Recognition of a VapD homolog by a helical minibinder

A protein surface that mixes exposed nonpolar side chains with amides and carboxylates poses a double problem: a partner must cover the former without leaving the latter stripped of water and unpaired. The endoribonuclease VapD homolog from Neisseria gonorrhoeae presented such a site to a 68-residue minibinder. All structures and binding effects described here were inferred by computation, not observed in experiments.

Target sequence: MYAISFDLVVADTAQNHPKGISQAYADIGYTLRKFGFTRIQGSLYTCQNEDMANLFSAINELKALPWFPSSVRDIRAFRIEQWSDFTSLVKS

Starting binder sequence: SLSPFQKMIRFHRMVGKMTLAEMRQLFRDMRRALRADDRAFAALFDFNRKELSEALSYLGYLIRKREQ

Modelled complex:
Amino acid sequence: MYAISFDLVVADTAQNHPKGISQAYADIGYTLRKFGFTRIQGSLYTCQNEDMANLFSAINELKALPWFPSSVRDIRAFRIEQWSDFTSLVKS
Amino acid sequence: SLSPFQKMIRFHRMVGKMTLAEMRQLFRDMRRALRADDRAFAALFDFNRKELSEALSYLGYLIRKREQ
């Protein structure tokens, strides 16, 4: 699967987004969901489809948000071969 | 050597310097090359067949965005 991870500069996001930081995260989630990316945790999204056209289109849609280029600290993508949720193991 | 993501980033940057007319011509050439399995054409971009196909699809998306 493919993953997208990003880090927003909170101060810049609050200044640049017309409706504040919570709406900024909601807009990112809405944008990425259109390309099959679902949020796992925080700013980490995954998509089962390993199609680079889909990944790059999703990234370009984030770039197209007027507030995003000036508010993002970094954004990375990577391919995940194996992934597991260890929460229940740790909490047992 | 470049990873598949780095090849696509390079492709994105190259297309970003093109006019819409140039993008459409590239799309036609890439589609023709993909249909013909023209590996020499794909090699101009350091693409295998799968990467050429993905780049063609992404170029289609970029063309549609410009036409809006």

In the starting model, Pro4, Phe5, Met8 and Ile9 of binder helix 1 covered a nonpolar patch around target Met52 and Phe56. Binder helix 4 laid Glu54, Tyr58, Tyr61 and Lys65 along the target from Asp51 to Glu61, with the lysine forming a salt bridge to that last glutamate. Each variant was compared with the baseline, the best design up to that point.

1. I9A/H12S/L52F: no appreciable change in predicted binding. In binder helix 1, Ala9 still reached target Phe56 as isoleucine had, while Ser12 gave up the histidine's glancing contacts with target Asn60 and Lys63. Binder position 52, in helix 4, stayed off the interface, although its neighbour Glu51 gained contact with target Met52. The starting design remained the baseline.

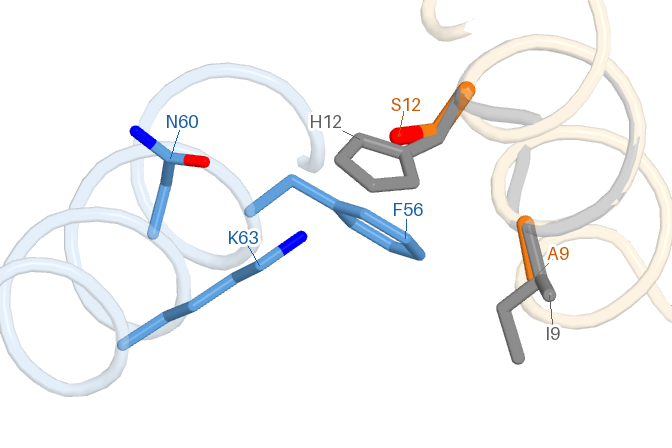
I9A and H12S with target Phe56, Asn60 and Lys63; in the close-ups, old side chains are gray, new ones orange and target residues blue. Only one of the repeated predictions is pictured each time, with dashes for its possible hydrogen bonds; a bond that most other predictions lack is treated as absent in the text.

2. Predicted binding after Q6E/I9A/G60A was worse than that of the baseline. Binder Ala9 again met target Phe56, and binder positions 6 and 60 had no lasting partner before or after. Nearby, binder Pro4 lost target Met52 and binder Phe5 lost target Ala77. Helix 1 may have settled differently, but no single mutation could be blamed, and none was kept.

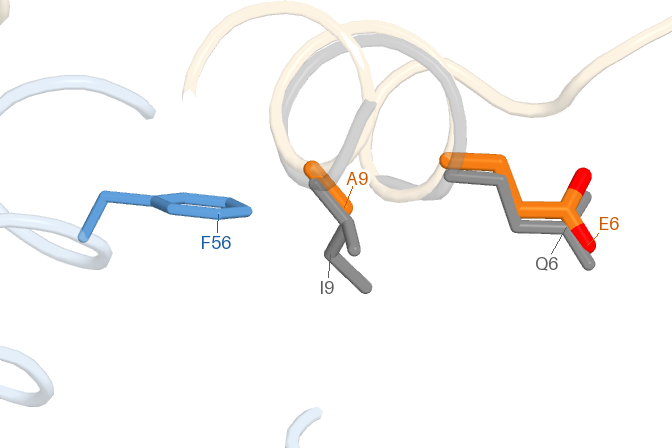
I9A and Q6E with target Phe56.

3. I9S/E54R/Y58S was predicted to be strongly affinity-reducing. In the baseline, binder Ile9 and Tyr58 both lay against target Phe56, the tyrosine also covering target Ala53 and Ser57, while binder Glu54 hydrogen-bonded to the backbone of target Met52. The variant could not be placed reliably on the target and was discarded. Two small polar serines plausibly left too little to cover the aromatic ring, though the arginine may also have contributed.

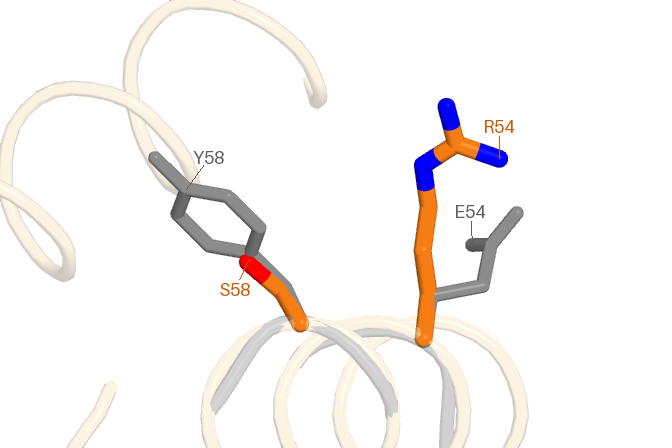
Y58S and E54R, with the old binder superimposed on the new pose.

4. In the calculation, E54Q appeared to compromise binding. Binder Gln54 still touched target Met52 but lost the hydrogen bond to its backbone, and binder Phe5 lost contact with target Phe78. Removing a negative charge beside target Asp51 should relieve repulsion, yet it brought no net benefit, and glutamate stayed.

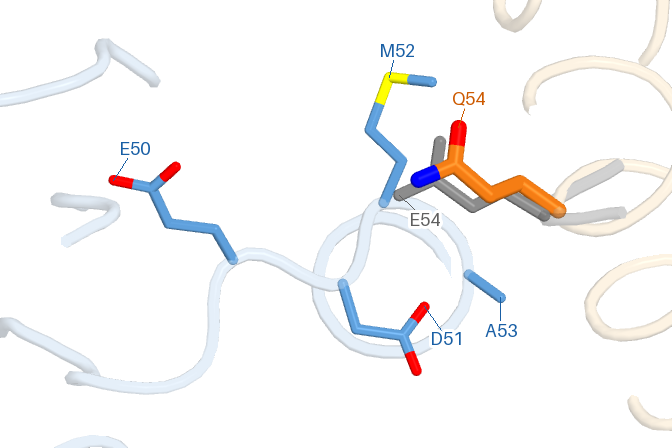
E54Q with target Glu50, Asp51, Met52 and Ala53.

5. The computed affinity of the E54V variant came out far behind the baseline. Binder Glu54 had rested on target Met52 and bonded to its backbone, whereas valine gave no dependable bound structure and was dropped. Valine branches close to the main chain and suits helices poorly, so its shape may have mattered more than its lack of charge.

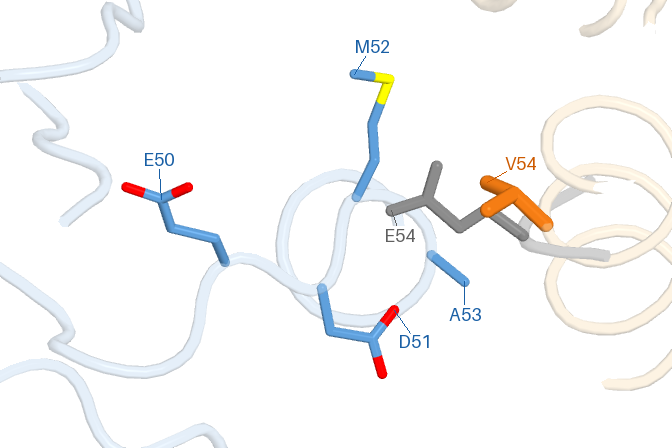
E54V with target Glu50, Asp51, Met52 and Ala53.

6. According to the prediction, the F5Y/E54F/S57V variant bound far worse than the baseline. Binder Phe5 had nestled among target Tyr2, Met52, Leu55, Ala77 and Phe78, a largely nonpolar setting where an added hydroxyl could be costly to bury. The variant also replaced the binder's Glu54 and its Ser57, which had only grazed target Ala53. Its placement was uncertain, the causes could not be separated, and it was set aside.

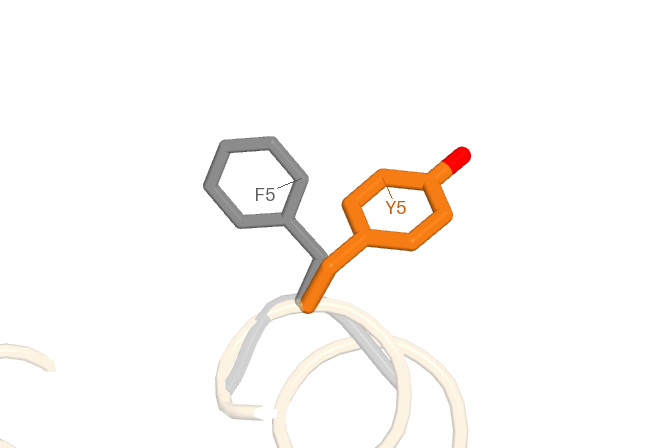
F5Y, with the old binder superimposed on the new pose.

7. P4W/F5V/S57W: a far worse binder by prediction. Valine offered much less surface to the target residues surrounding binder Phe5, while bulky tryptophans replaced binder Pro4 beside target Met52 and binder Ser57 near target Ala53. Underfilling and crowding were both plausible, but no trustworthy complex emerged to distinguish them. The baseline stood.

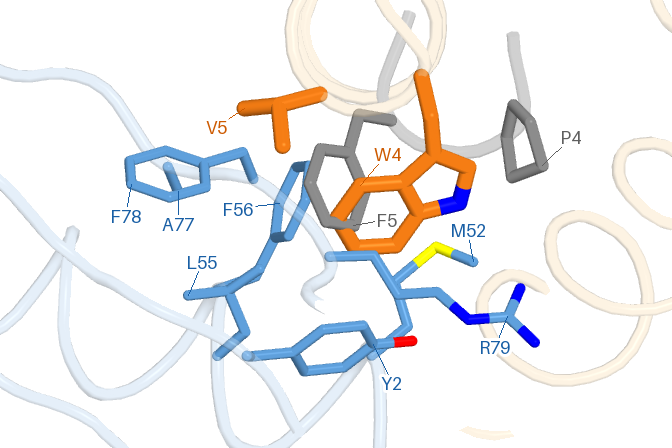
F5V and P4W with target Tyr2, Met52, Leu55, Phe56, Ala77, Phe78 and Arg79.

8. Modelled binding after F5W/E54M/Y61N was far worse than that of the baseline. Binder Tyr61 had lain across target Ser57, Asn60 and Glu61, hydrogen-bonding to the last two, a span probably beyond the reach of asparagine. Since the binder's ring at position 5 grew and its carboxylate at 54 disappeared too, the blame could not be apportioned. The new contacts were unresolved, and the variant was dropped.

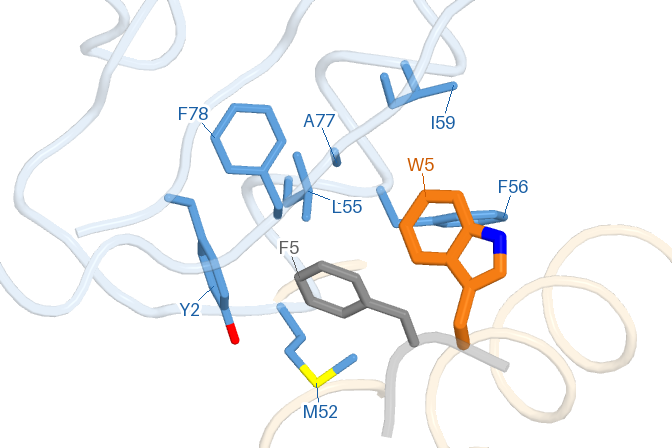
F5W with target Tyr2, Met52, Leu55, Phe56, Ile59, Ala77 and Phe78.

9. E54A was predicted to be roughly affinity-neutral. Binder Ala54 kept contact with target Met52 and shed both the backbone hydrogen bond and the like charge near target Asp51. That bond was therefore dispensable in the model. A small, helix-favoring residue may have balanced its loss in a way that glutamine and valine could not. With nothing gained, Glu54 was retained.

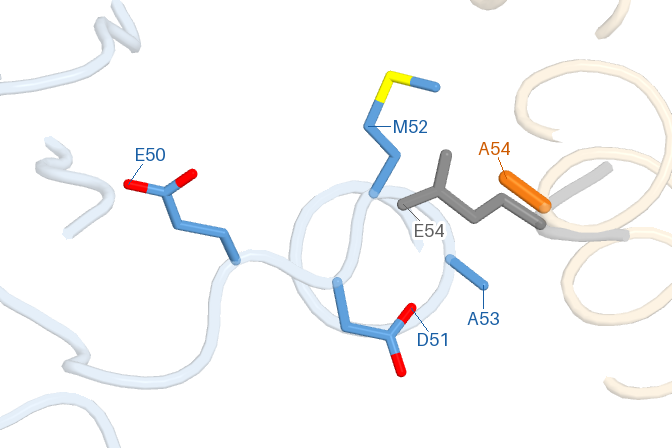
E54A with target Glu50, Asp51, Met52 and Ala53.

10. In the calculation, G16D/K17A/A40S appeared to boost binding. Binder positions 16 and 17 in helix 1 and 40 in helix 3 made no persistent contact with the target in either form, so the contacts did not explain the gain. Replacing a flexible glycine might have steadied helix 1, or the shift in charge might have helped. All three mutations entered the baseline.

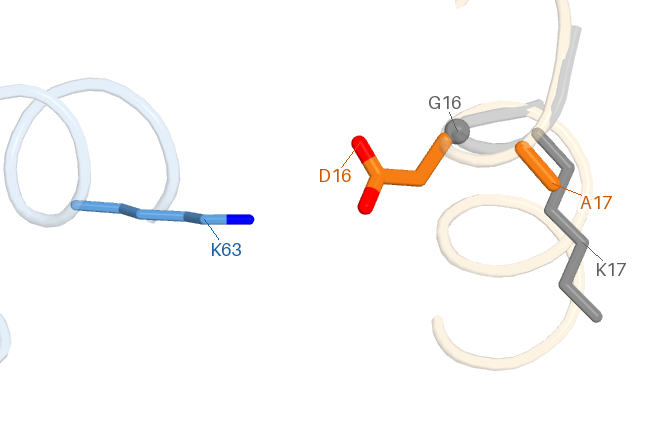
G16D and K17A with target Lys63.

11. The computed affinity of the F5L/Y61T/L62Y variant fell far behind the new baseline. The binder lost the ring that sat among target Tyr2, Leu55 and Phe78, as well as the tyrosine bonded to target Asn60 and Glu61. Its Leu62 had merely brushed target Asn60. Loss of the two aromatic residues was a likely cause, although no reliable structure showed what their replacements did. The variant was not kept.

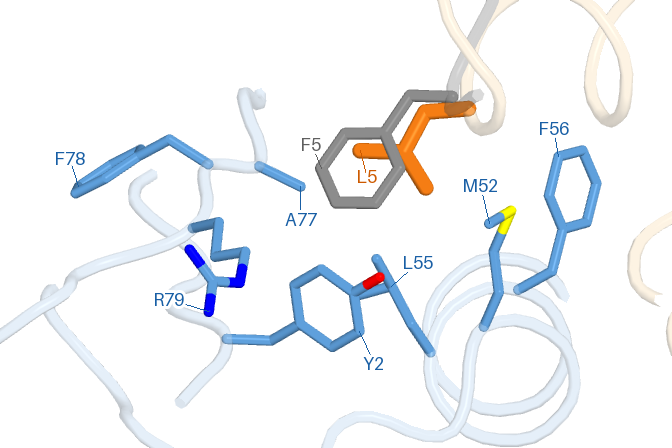
F5L with target Tyr2, Met52, Leu55, Phe56, Ala77, Phe78 and Arg79.

12. According to the prediction, the L52N variant bound better than the baseline. Neither leucine nor asparagine at this position in binder helix 4 engaged the target, but the neighbours responded. Binder Lys50 gained a hydrogen bond to the backbone of target Glu50, binder Glu51 met target Met52, and binder Glu54 settled against target Asp51. This suggested an indirect effect through a local adjustment of the helix. L52N was carried forward.

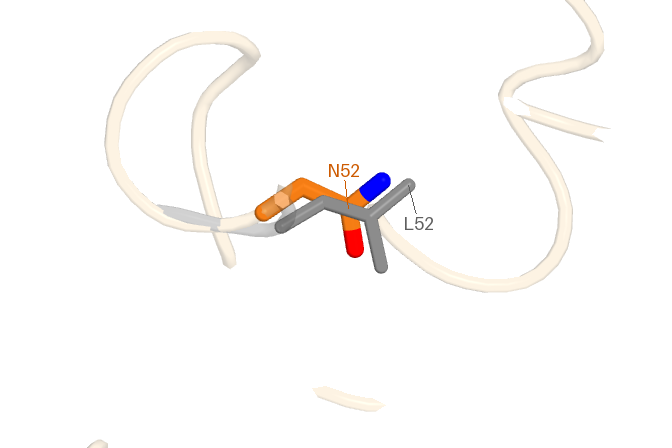
L52N, with no target residue near enough to be drawn.

13. H12S/A42Y/L44R: a better binder by prediction. Binder Ser12 lost the histidine's faint contacts with target Asn60 and Lys63, and positions 42 and 44 of binder helix 3 remained outside the interface. The contacts gained with L52N also vanished, so they were evidently not required, and the interface offered no explanation for the improvement. The three mutations joined the baseline together.

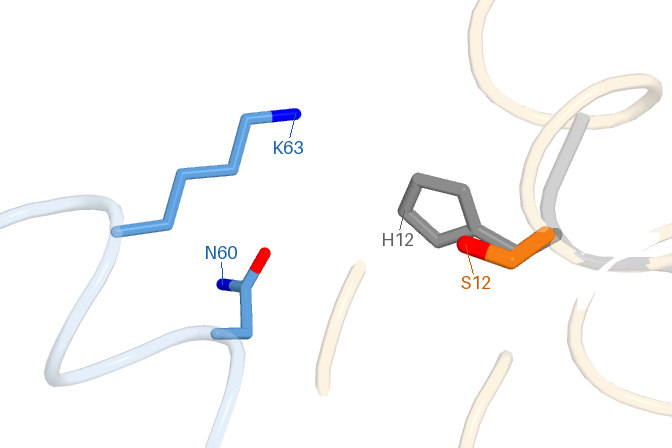
H12S with target Asn60 and Lys63.

14. Predicted binding after P4F/M8V/E54L was far worse than that of the baseline. Binder Pro4, Met8 and Glu54 had all touched target Met52, with Met8 also reaching target Phe56. Every replacement was hydrophobic, yet no well-defined complex resulted, suggesting that this patch required a particular shape as well as nonpolar surface. The variant was rejected.

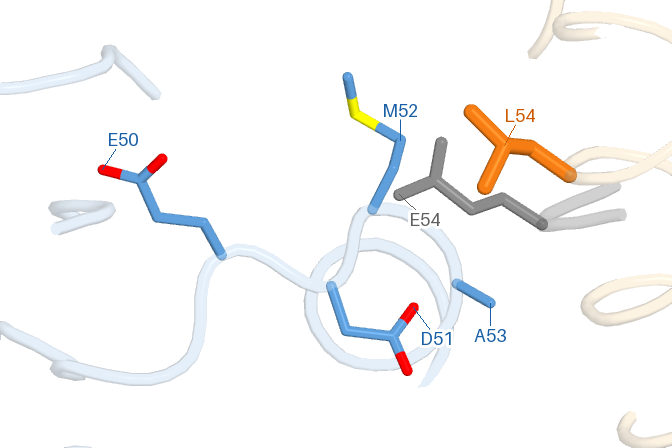
E54L with target Glu50, Asp51, Met52 and Ala53.

15. I9A/N52F/Y58F was predicted to be affinity-reducing. Binder Ala9 kept target Phe56, and binder Phe58 kept the tyrosine's partners while adding target Asn60. Binder Glu51 regained target Met52, but binder Tyr61 lost its hydrogen bond to target Asn60. That loss, the missing hydroxyl at binder position 58, or removal of the binder's previously helpful but noncontacting Asn52 could each have mattered. The baseline was unchanged.

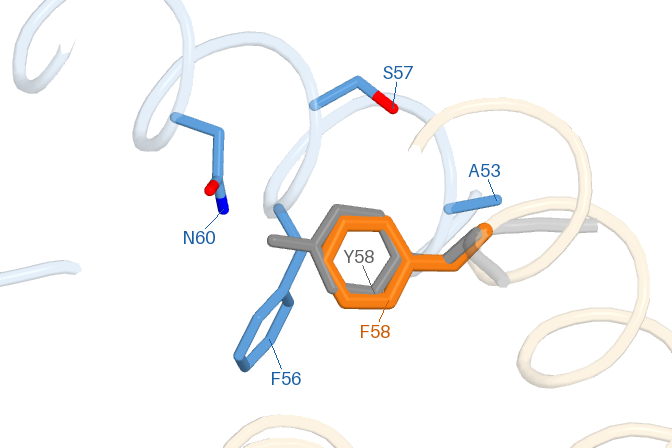
Y58F with target Ala53, Phe56, Ser57 and Asn60.

16. In the calculation, F41Y/A43G/Y58F appeared to compromise binding. Binder Phe58 covered target Ala53, Phe56 and Ser57 just as tyrosine had, and binder positions 41 and 43 stayed clear of the target, so the contacts did not account for the decline. Glycine may have loosened helix 3. Y58F had now featured in two variants predicted to be weaker, but never alone. These mutations were not adopted.

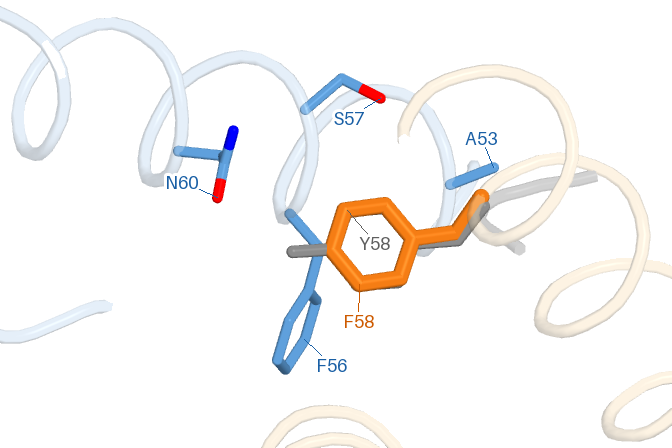
Y58F beside target Ala53, Phe56, Ser57 and Asn60.

The best design overall was variant 13, which carried H12S/G16D/K17A/A40S/A42Y/L44R/L52N. It was predicted to bind far better than the starting design, with a confidently modelled interface whose principal contacts were the same as at the outset.

Final binder sequence: SLSPFQKMIRFSRMVDAMTLAEMRQLFRDMRRALRADDRSFYARFDFNRKENSEALSYLGYLIRKREQ

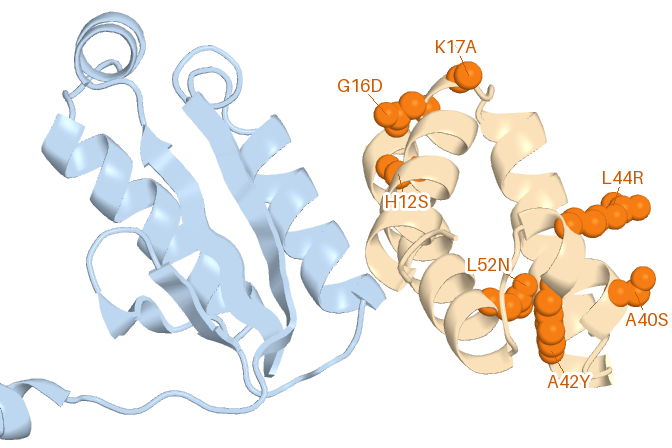
The final complex, with the target pale blue, the binder pale orange and the side chains that differ from the start as orange spheres.

For this target, the predictions favored a closely fitted nonpolar face on binder helix 1: phenylalanine at position 5 among target Tyr2, Met52, Leu55, Ala77 and Phe78, supported by binder Pro4, Met8 and Ile9 over target Met52 and Phe56. Alanine could preserve the contact at binder position 9, but appeared in no improved variant. On binder helix 4, they favored glutamate or alanine at 54, and the best design retained Tyr58 over target Phe56, Tyr61 bonded to target Asn60 and Glu61, and Lys65, never varied, paired with target Glu61. They disfavored glutamine and especially valine at binder position 54, along with every combination that replaced binder Phe5, Tyr58 or Tyr61, although none of those three was changed in isolation. The predicted gains came from leaving this contact surface intact and changing residues outside it.